The target is an Hpt domain-containing protein from Oceanobacter, possibly a single domain of it: MSSPVHFDADSLKLLKDVMEEEFDELIGLFVADSEERLPVMKAALQQQLAGELMSQAHSFKGASGNVCAVTLSEYNRQLEDHLRSASETSQYDWPLLTRLLDEVETEYLAVRRVIDDGL

The starting binder is a 120-residue nanobody (VHH): DVQLVESGGGLVQPGGSLRLSCAASGDIDSIIFMGWYRQAPGKQRELVATIFMFGYIKYADSVKGRFTISRDNAKNTVYLQMNSLRPEDTAVYYCNAVIISSGGIPEKYWGQGTLVTVSS

Here is the predicted structure of the unmutated complex.
């Protein structure tokens, strides 16, 4: 497996320095938000609620970026962009969208593992 | 560059109300949190209220039930509604934020402070 970069280490160090005592609280809020969001995204995919899924991907992209989880942010960007493009033609590639959401979840689990091991 | 501008301070009688505003402007990509600290004469600066990017709100115990923080995301502005004011609320109130600029760099910002005086 290529060595995926889960967190941007330089940006994370700066965030930790700036946040000081609030850093752990921020990370805990991100984890809680992510674990509430992923089931909502999976349900939206299963029900083919493309607008809801796109909104969730947009929010997850921003949240991931703000905690320096750069690969998770990028996978959410790809999911959001595919949904936006499909909405313009009303032609949805649901197998592709399923694969993209699987990538988001797999990357989140990797991010969660790094968090659990200690940032 | 980012600036935080507070407003709304003043003199008020005990039991009165004031509403503080803090507007963030400049090179803002995202706001991690915004909120309020205060410093009374001879005391250390203390947390009053903050609102985080996921909507989580934290209040100091001394202000719970009396103060309400809110946010207008379109204006990058937070408000502190202060009700049932007491003399011990007298302090300089400082806006505080952690903001990520377009370069992806998080930084902590402080406003200049606005004086709140609660006195009969």
């Amino acid at each position: 497996m290529s060595s995926p970069v889960h967190f941007d280490a330089d940006s994370l160090k700066l965030l930790k320095d700036v946040m000081e005592e609030e850093f752990d609280e921020l990370i805990g809020l991100f984890v809680a938000d992510s674990e509430e969001r992923l089931p909502v995204m999976k349900a939206a995919l299963q029900q083919q609620l493309a607008g809801e899924l796109m909104s969730q991907a947009h929010s997850f992209k921003g949240a991931s970026g703000n905690v320096c989880a750069v690969t998770l942010s990028e996978y959410n960007r790809q999911l959001e962009d595919h949904l936006r493009s499909a909405s313009e033609t009303s032609q949805y590639d649901w197998p592709l969208l399923t694969r993209l959401l699987d990538e988001v979840e797999t990357e989140y689990l990797a991010v969660r593992r790094v968090i659990d091991d200690g940032l | 560059d980012v600036q935080l501008v507070e407003s709304g301070g003043g003199l008020v009688q005990p039991g009165g109300s004031l509403r503080l505003s803090c507007a963030a402007s400049g090179d803002i990509d995202s706001i991690i949190f915004m909120g309020w600290y205060r410093q009374a004469p001879g005391k250390q600066r203390e947390l009053v209220a903050t609102i985080f990017m996921f909507g989580y709100i934290k209040y100091a115990d001394s202000v719970k039930g009396r103060f309400t923080i809110s946010r207008d995301n379109a204006k990058n502005t937070v408000y502190l509604q202060m009700n049932s004011l007491r003399p011990e609320d007298t302090a300089v109130y400082y806006c505080n934020a952690v903001i990520i600029s377009s370069g992806g760099i998080p930084e902590k910002y402080w406003g200049q402070g606005t004086l709140v005086t609660v006195s009969s």

The site is mostly helical. On the target, Leu14, Leu15, Val18, Met19, Leu26, Leu29, Phe30 and Ala63 offer nonpolar surface, alongside acidic Glu22, Glu25 and Asp33 and polar Ser11 and Asn66. The nanobody meets it with all three binding loops, CDR1 to CDR3. Numbering is sequential along each chain, rather than by an antibody scheme.

Structures and outcomes here are computed, not measured, with each mutation's effect inferred from how a structure prediction model scores the interface. Every candidate mutates the working design, the best binder so far, and is compared with it.

## Candidate 1

With p.Ile32Met in CDR1 and p.Lys108Asp in CDR3, the binder is far inferior by the score. Ile32 rests against target Met19, Leu26 and Asn66, whereas Met32 meets Ser11, Asn66 and Cys68 in a shifted pose. Asp108 loses lysine's faint contact with target Val18 and Glu20, and binder Ser30 loses its hydrogen bond to target Asn66. Either mutation could drive the shift, and neither is kept.

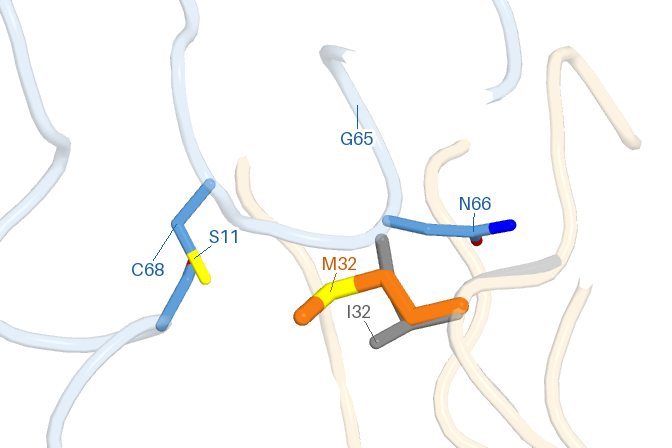
p.Ile32Met near target Ser11, Asn66 and Cys68, with the old binder laid onto the new pose, the old side chain gray, the new one orange and target residues blue. The close-ups each come from a single predicted structure, whose polar contacts are dashed; the discussion ignores those that don't recur across predictions.

## Candidate 2

Pairing p.Ser30Ala in CDR1 with p.Phe54Gly in CDR2 gives a far inferior score. Alanine lacks the hydroxyl that bonds to target Asn66. Glycine gives up the ring that covers target Leu29, Phe30, Asp33 and Ala63, and binder Met53 leaves target Leu26. Uncovering that patch is plausibly costly, although the two effects cannot be separated.

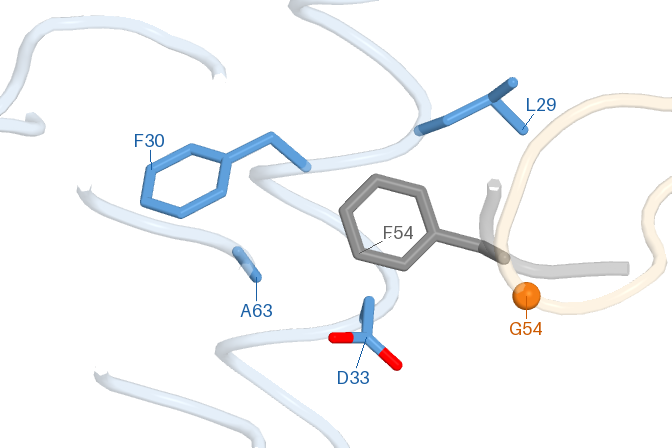
p.Phe54Gly beside target Leu29, Phe30, Asp33 and Ala63.

## Candidate 3

The combination of p.Ile32Asp, p.Ile100Gly and p.Gly104Ile is far inferior. The model cannot place this binder reliably, so its contacts are unknown. The mutations put a charge where Ile32 meets target Met19 and Leu26, remove the CDR3 side chain lying on target Asn66, and add bulk near target Ser11. Any of these could contribute.

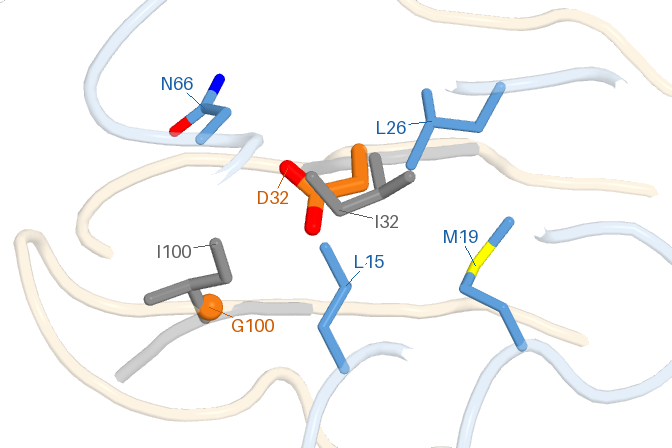
p.Ile32Asp and p.Ile100Gly laid onto the earlier pose, near target Leu15, Met19, Leu26 and Asn66.

## Candidate 4

On its own, p.Phe33Lys in CDR1 is superior by the score. Phenylalanine lies against target Met19, while lysine lies along target Glu22 and forms a salt bridge with it. A positive charge appears to suit this acidic edge better than a ring does. Lys33 enters the working design.

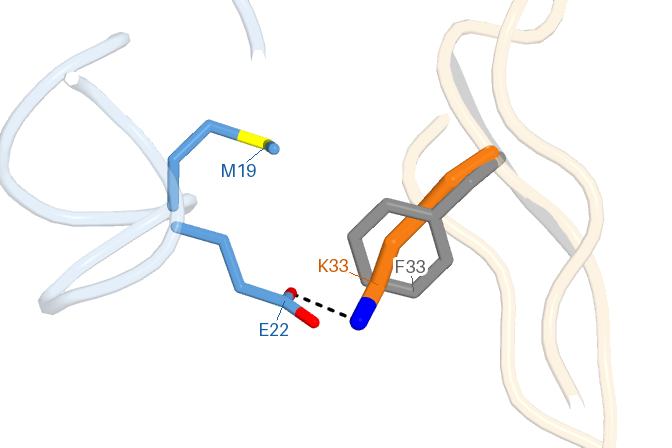
p.Phe33Lys with target Met19 and Glu22.

## Candidate 5

Two CDR2 mutations, p.Phe52Trp and p.Lys58Gln, leave the score essentially unchanged. Tryptophan keeps phenylalanine's contacts with target Glu22 and Leu29 and adds Met19, Glu25 and Leu26. Gln58 trades salt bridges to target Glu22 and Glu25 for a hydrogen bond to Glu25, while binder Tyr56 loses its own bond there. Extra packing may offset weaker polar pairing. The working design stands.

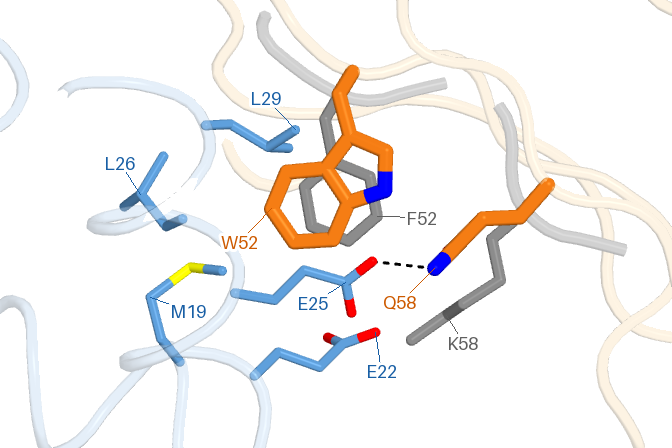
p.Phe52Trp and p.Lys58Gln among target Met19, Glu22, Glu25, Leu26 and Leu29.

## Candidate 6

Introducing p.Tyr56Phe in CDR2 and p.Pro106Gly in CDR3 makes the binder far inferior. Phe56 still touches target Leu29 but cannot hydrogen-bond to Glu25. Gly106 abandons proline's packing on target Leu14 and Leu15 and probably loosens the loop. New contacts from binder Ile105 to target Leu14, and from binder Lys108 to the target Val18 backbone, do not appear to compensate.

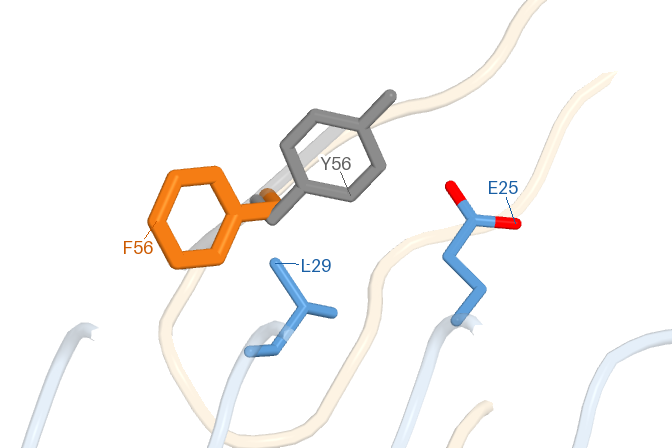
p.Tyr56Phe beside target Glu25 and Leu29.

## Candidate 7

The CDR3 pair p.Ile100Met and p.Glu107Gly earns a superior score. Methionine sits on target Asn66 as isoleucine does, and position 107 still only grazes target Val18. The differences lie nearby: the binder's Gly104 backbone bonds to target Ser11, Pro106 also reaches Ser11, and Lys108 bonds to the target Val18 backbone, although Ile32 leaves target Met19.

The loop may settle better, or removing a negative charge may help against an acidic target. Both mutations are carried forward, with the credit undivided.

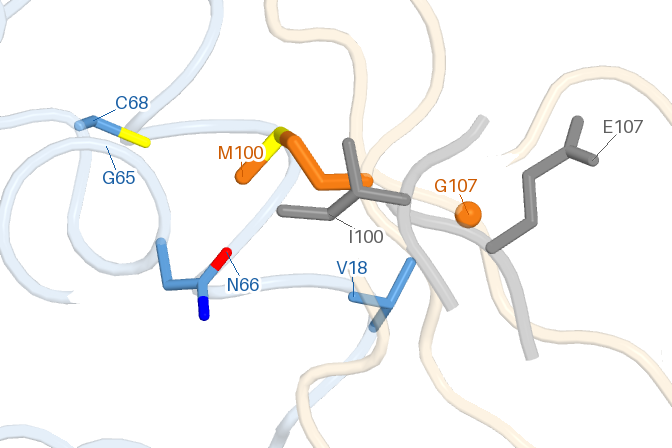
p.Ile100Met and p.Glu107Gly near target Val18, Gly65, Asn66 and Cys68.

## Candidate 8

A binder carrying p.Ser30Met and p.Tyr56Met scores as far inferior. Met30 lies against target Gly62 and Asn66 without serine's hydrogen bond. Met56 keeps tyrosine's packing on target Glu25 and Leu29 but loses the bond to Glu25. Lost polar contacts or added bulk at position 30 could be responsible.

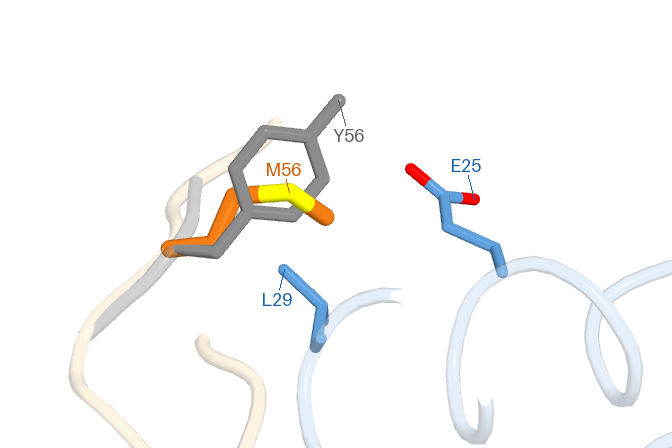
p.Tyr56Met beside target Glu25 and Leu29.

## Candidate 9

Together, p.Gly104Trp and p.Pro106Leu are inferior by the score. Trp104 reaches target Gly65 but loses the backbone bond to Ser11. Leu106 retains target Leu14 and Leu15 while exchanging Ser11 for Val18, and binder Met100 leaves target Asn66. Glycine and proline have distinctive backbone preferences, so replacing them may disturb the shape of CDR3.

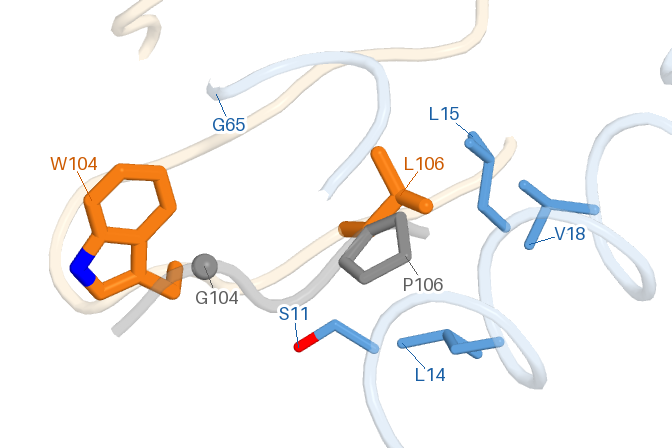
p.Gly104Trp and p.Pro106Leu near target Ser11, Leu14, Leu15, Val18 and Gly65.

## Candidate 10

The score rates p.Ile32Val with the CDR2 mutations p.Met53Trp and p.Phe54Tyr as inferior. Valine preserves contact with target Leu26 and Asn66. Trp53 keeps target Leu26 but swaps Asn66 for Ala63, and Tyr54 holds only Leu29, losing Phe30, Asp33 and Ala63. Two enlarged neighbors may compete for the same surface.

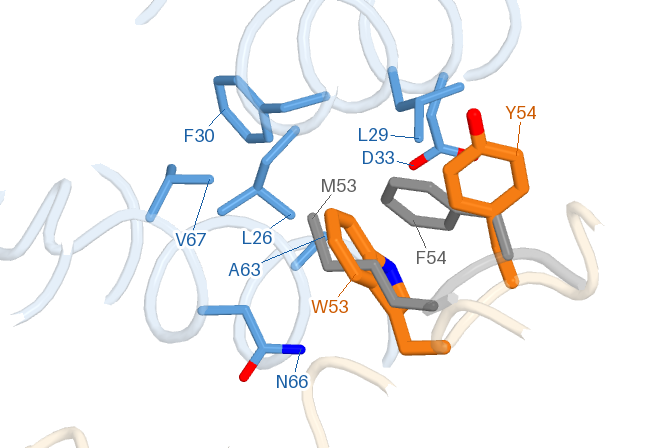
p.Met53Trp and p.Phe54Tyr near target Leu26, Leu29, Phe30, Asp33, Ala63 and Asn66.

## Candidate 11

The single mutation p.Ile32Gln is inferior by the score. Glutamine stays on target Leu26 and replaces packing on Asn66 with a hydrogen bond to its backbone, while binder Pro106 loses target Ser11. This isolated change suggests that isoleucine's nonpolar shape is worth more here than the new bond, perhaps because burying an amide costs it contact with water.

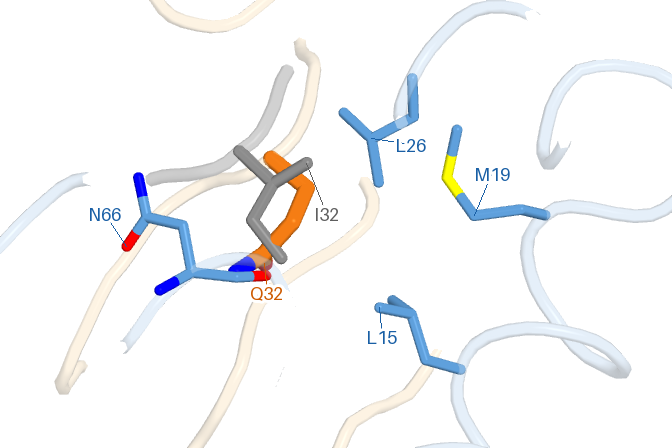
p.Ile32Gln among target Leu15, Met19, Leu26 and Asn66.

## Candidate 12

Combining p.Phe52Leu, p.Met100Pro and p.Gly104Phe yields an inferior score. Leu52 keeps target Glu22 and Leu29 and adds Met19. Phe104 retains the backbone bond to target Ser11 and gains Gly65 and Val70. Pro100, however, makes only glancing contact with target Asn66, and binder Lys58 loses its salt bridge to target Glu22. These losses may outweigh the added packing.

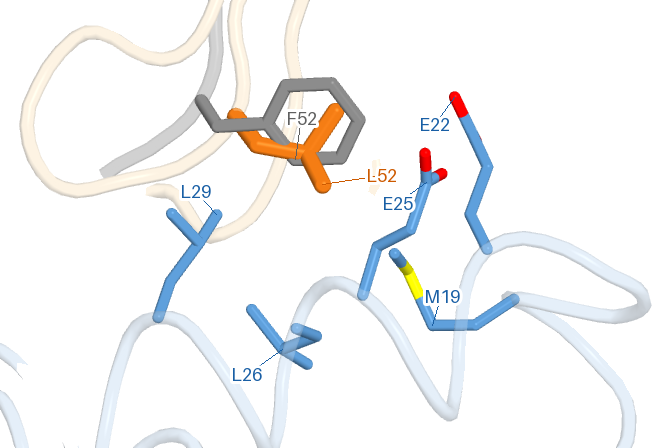
p.Phe52Leu among target Met19, Glu22, Glu25, Leu26 and Leu29.

## Candidate 13

With p.Ile32Thr, p.Pro106Tyr and p.Lys108Val, the binder is inferior. Thr32 adds target Met19 and a hydrogen bond to Asn66. Tyr106 extends proline's footprint to target Val18 and Cys68 and bonds to the Asn66 backbone. Val108 still touches target Val18 but drops the bond to its backbone, and binder Met53 trades target Leu26 for Ala63. With so much gained, the contacts do not readily explain the outcome.

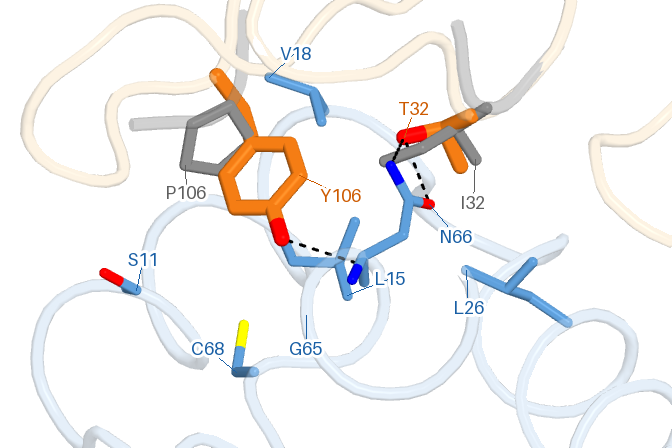
p.Ile32Thr and p.Pro106Tyr near target Ser11, Leu15, Val18, Leu26, Asn66 and Cys68.

## Candidate 14

The score is about level after p.Phe54Leu, p.Tyr56Phe and p.Lys58Pro. Leu54 keeps target Leu29 and Asp33 but loses Phe30 and Ala63. Phe56 packs on target Glu25 and Leu29 without a hydrogen bond, and Pro58 gives up lysine's salt bridges. The contacts do not explain why so little changes.

This tolerance does suggest that position 106 matters more than the missing hydroxyl in candidate 6. The working design stays as it is.

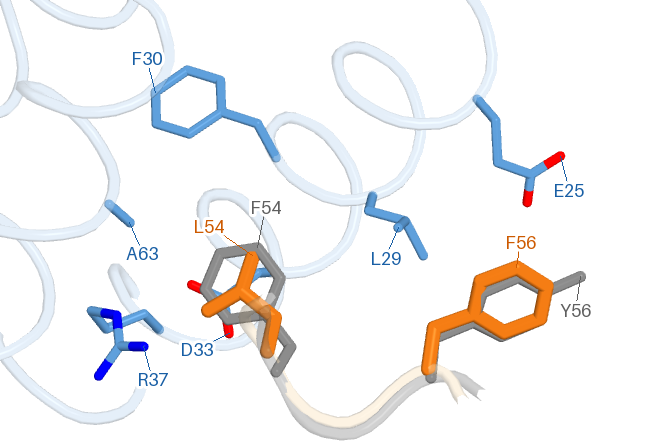
p.Phe54Leu and p.Tyr56Phe near target Glu25, Leu29, Phe30, Asp33 and Ala63.

## Candidate 15

Taken together, p.Ser30Gly, p.Phe52Leu and p.Tyr56Lys are superior by the score. Gly30 gives up the hydrogen bond to target Asn66, but the backbone of binder Ile31 supplies one, and Ile32 regains target Met19. Leu52 keeps target Leu29 and exchanges Glu22 for Glu25. Lys56 turns the hydrogen bond to target Glu25 into a salt bridge while still lying on Leu29.

Charge pairing and a more adaptable CDR1 may both help, despite CDR3 losing some contact with target Ser11 and Val18. All three mutations join the working design.

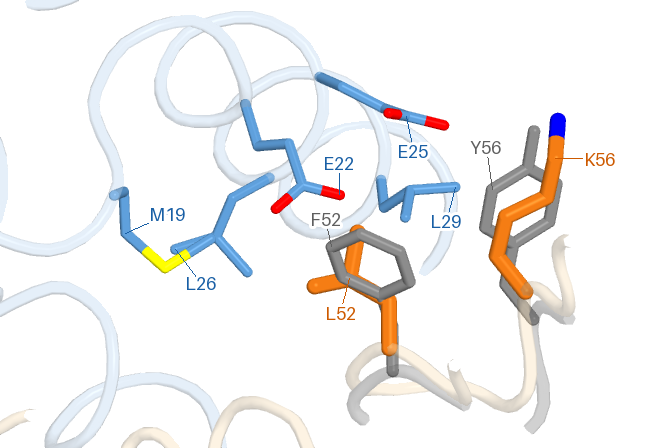
p.Phe52Leu and p.Tyr56Lys near target Glu22, Glu25, Leu26 and Leu29.

## Candidate 16

In CDR1, p.Asp29Phe and p.Gly30Arg produce a far inferior score. Position 29 has no lasting target contact in either form. Arg30 lies on target Gly62 and Asn66, but binder Ile31 loses its backbone bond to Asn66 and Ile32 leaves target Met19. As with Met30, a long side chain here may interfere with how the loop sits.

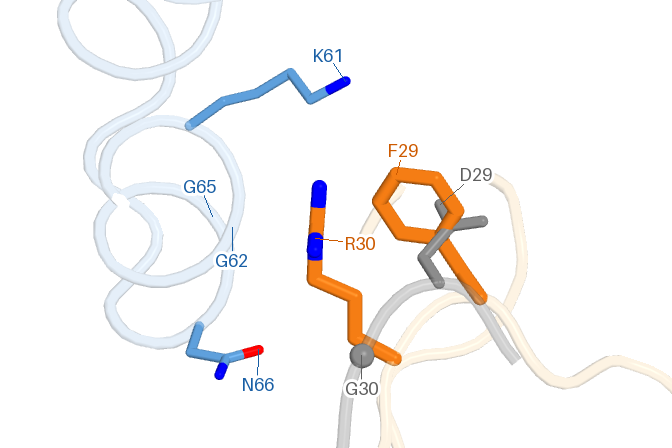
p.Asp29Phe and p.Gly30Arg near target Lys61, Gly62, Gly65 and Asn66.

## Candidate 17

The set p.Gly30Gln, p.Phe54Ser and p.Gly103Trp is far inferior by the score. Gln30 touches target Asn66, while binder Ile31 again loses its bond there. Ser54 merely brushes target Leu29, vacating phenylalanine's patch, and binder Leu52 and Met53 lose target Leu29 and Leu26, respectively. Trp103 finds no stable partner where glycine grazes target Ser11. The thinned CDR2 packing echoes candidate 2 and probably contributes.

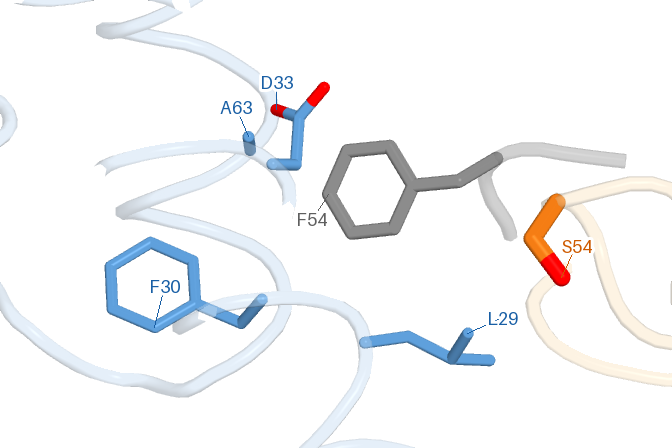
p.Phe54Ser beside target Leu29, Phe30, Asp33 and Ala63.

## Candidate 18

By itself, p.Lys56His scores on a par with the working design. Histidine keeps target Leu29 and replaces the salt bridge to Glu25 with a hydrogen bond, so a full positive charge seems unnecessary here. Lys56 stays.

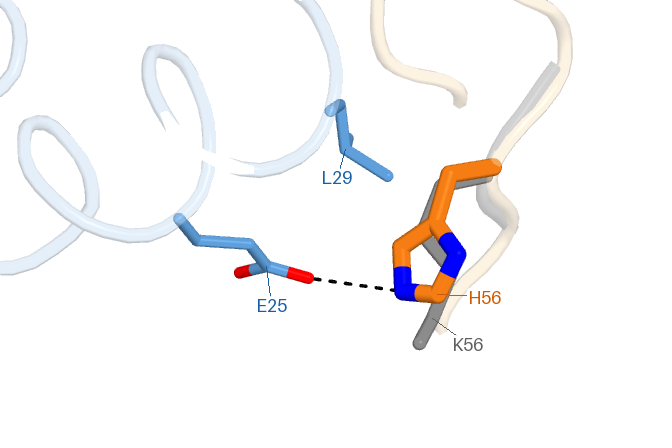
p.Lys56His beside target Glu25 and Leu29.

## The final design

Candidate 15 is the best overall, far superior to the start by the score and with a confidently predicted interface. It carries p.Ser30Gly, p.Phe33Lys, p.Phe52Leu, p.Tyr56Lys, p.Ile100Met and p.Glu107Gly.

Its sequence is: DVQLVESGGGLVQPGGSLRLSCAASGDIDGIIKMGWYRQAPGKQRELVATILMFGKIKYADSVKGRFTISRDNAKNTVYLQMNSLRPEDTAVYYCNAVIMSSGGIPGKYWGQGTLVTVSS

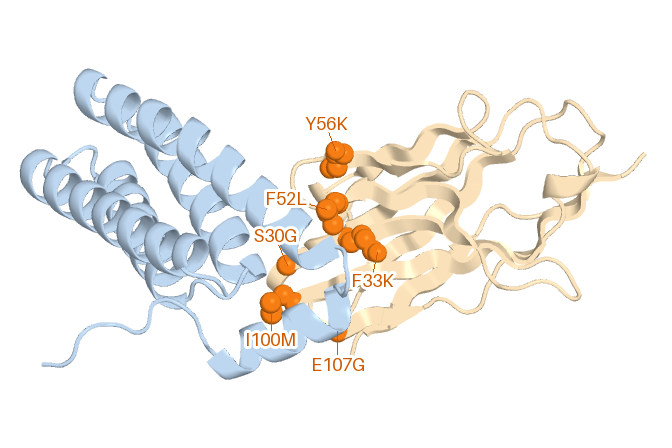
The final complex, with the target pale blue, the binder pale orange and side chains that differ from the start as orange spheres.

## What the target wants

The predictions favor a nonpolar center on the binder. Ile32 covers target Met19, Leu26 and Asn66, and every candidate replacing it is inferior, though only glutamine is tested alone. Leu52, Met53 and Phe54 cover the surface around target Leu26 and Leu29. Position 54 appears to need a substantial hydrophobic side chain, with leucine tolerated in one combination.

Along target Glu22 and Glu25, the predictions favor basic or hydrogen-bonding partners. Lys33 is the only improvement traced to a single mutation. Position 56 accepts lysine or histidine, and the salt bridges of Lys58 appear dispensable in some combinations.

In CDR3, the favored arrangement places Val98 on target Val18 and Met19, Met100 on Asn66, the Gly104 backbone at Ser11, and Pro106 on Leu14 and Leu15. In CDR1, glycine at position 30 accompanies a backbone bond from Ile31 to target Asn66.

The predictions argue against a polar residue at binder position 32, long side chains at 30, tiny ones at 54, bulk at 104 and replacing Pro106, although most of this evidence comes from combined mutations. Extra contacts alone do not reliably improve the predicted interface.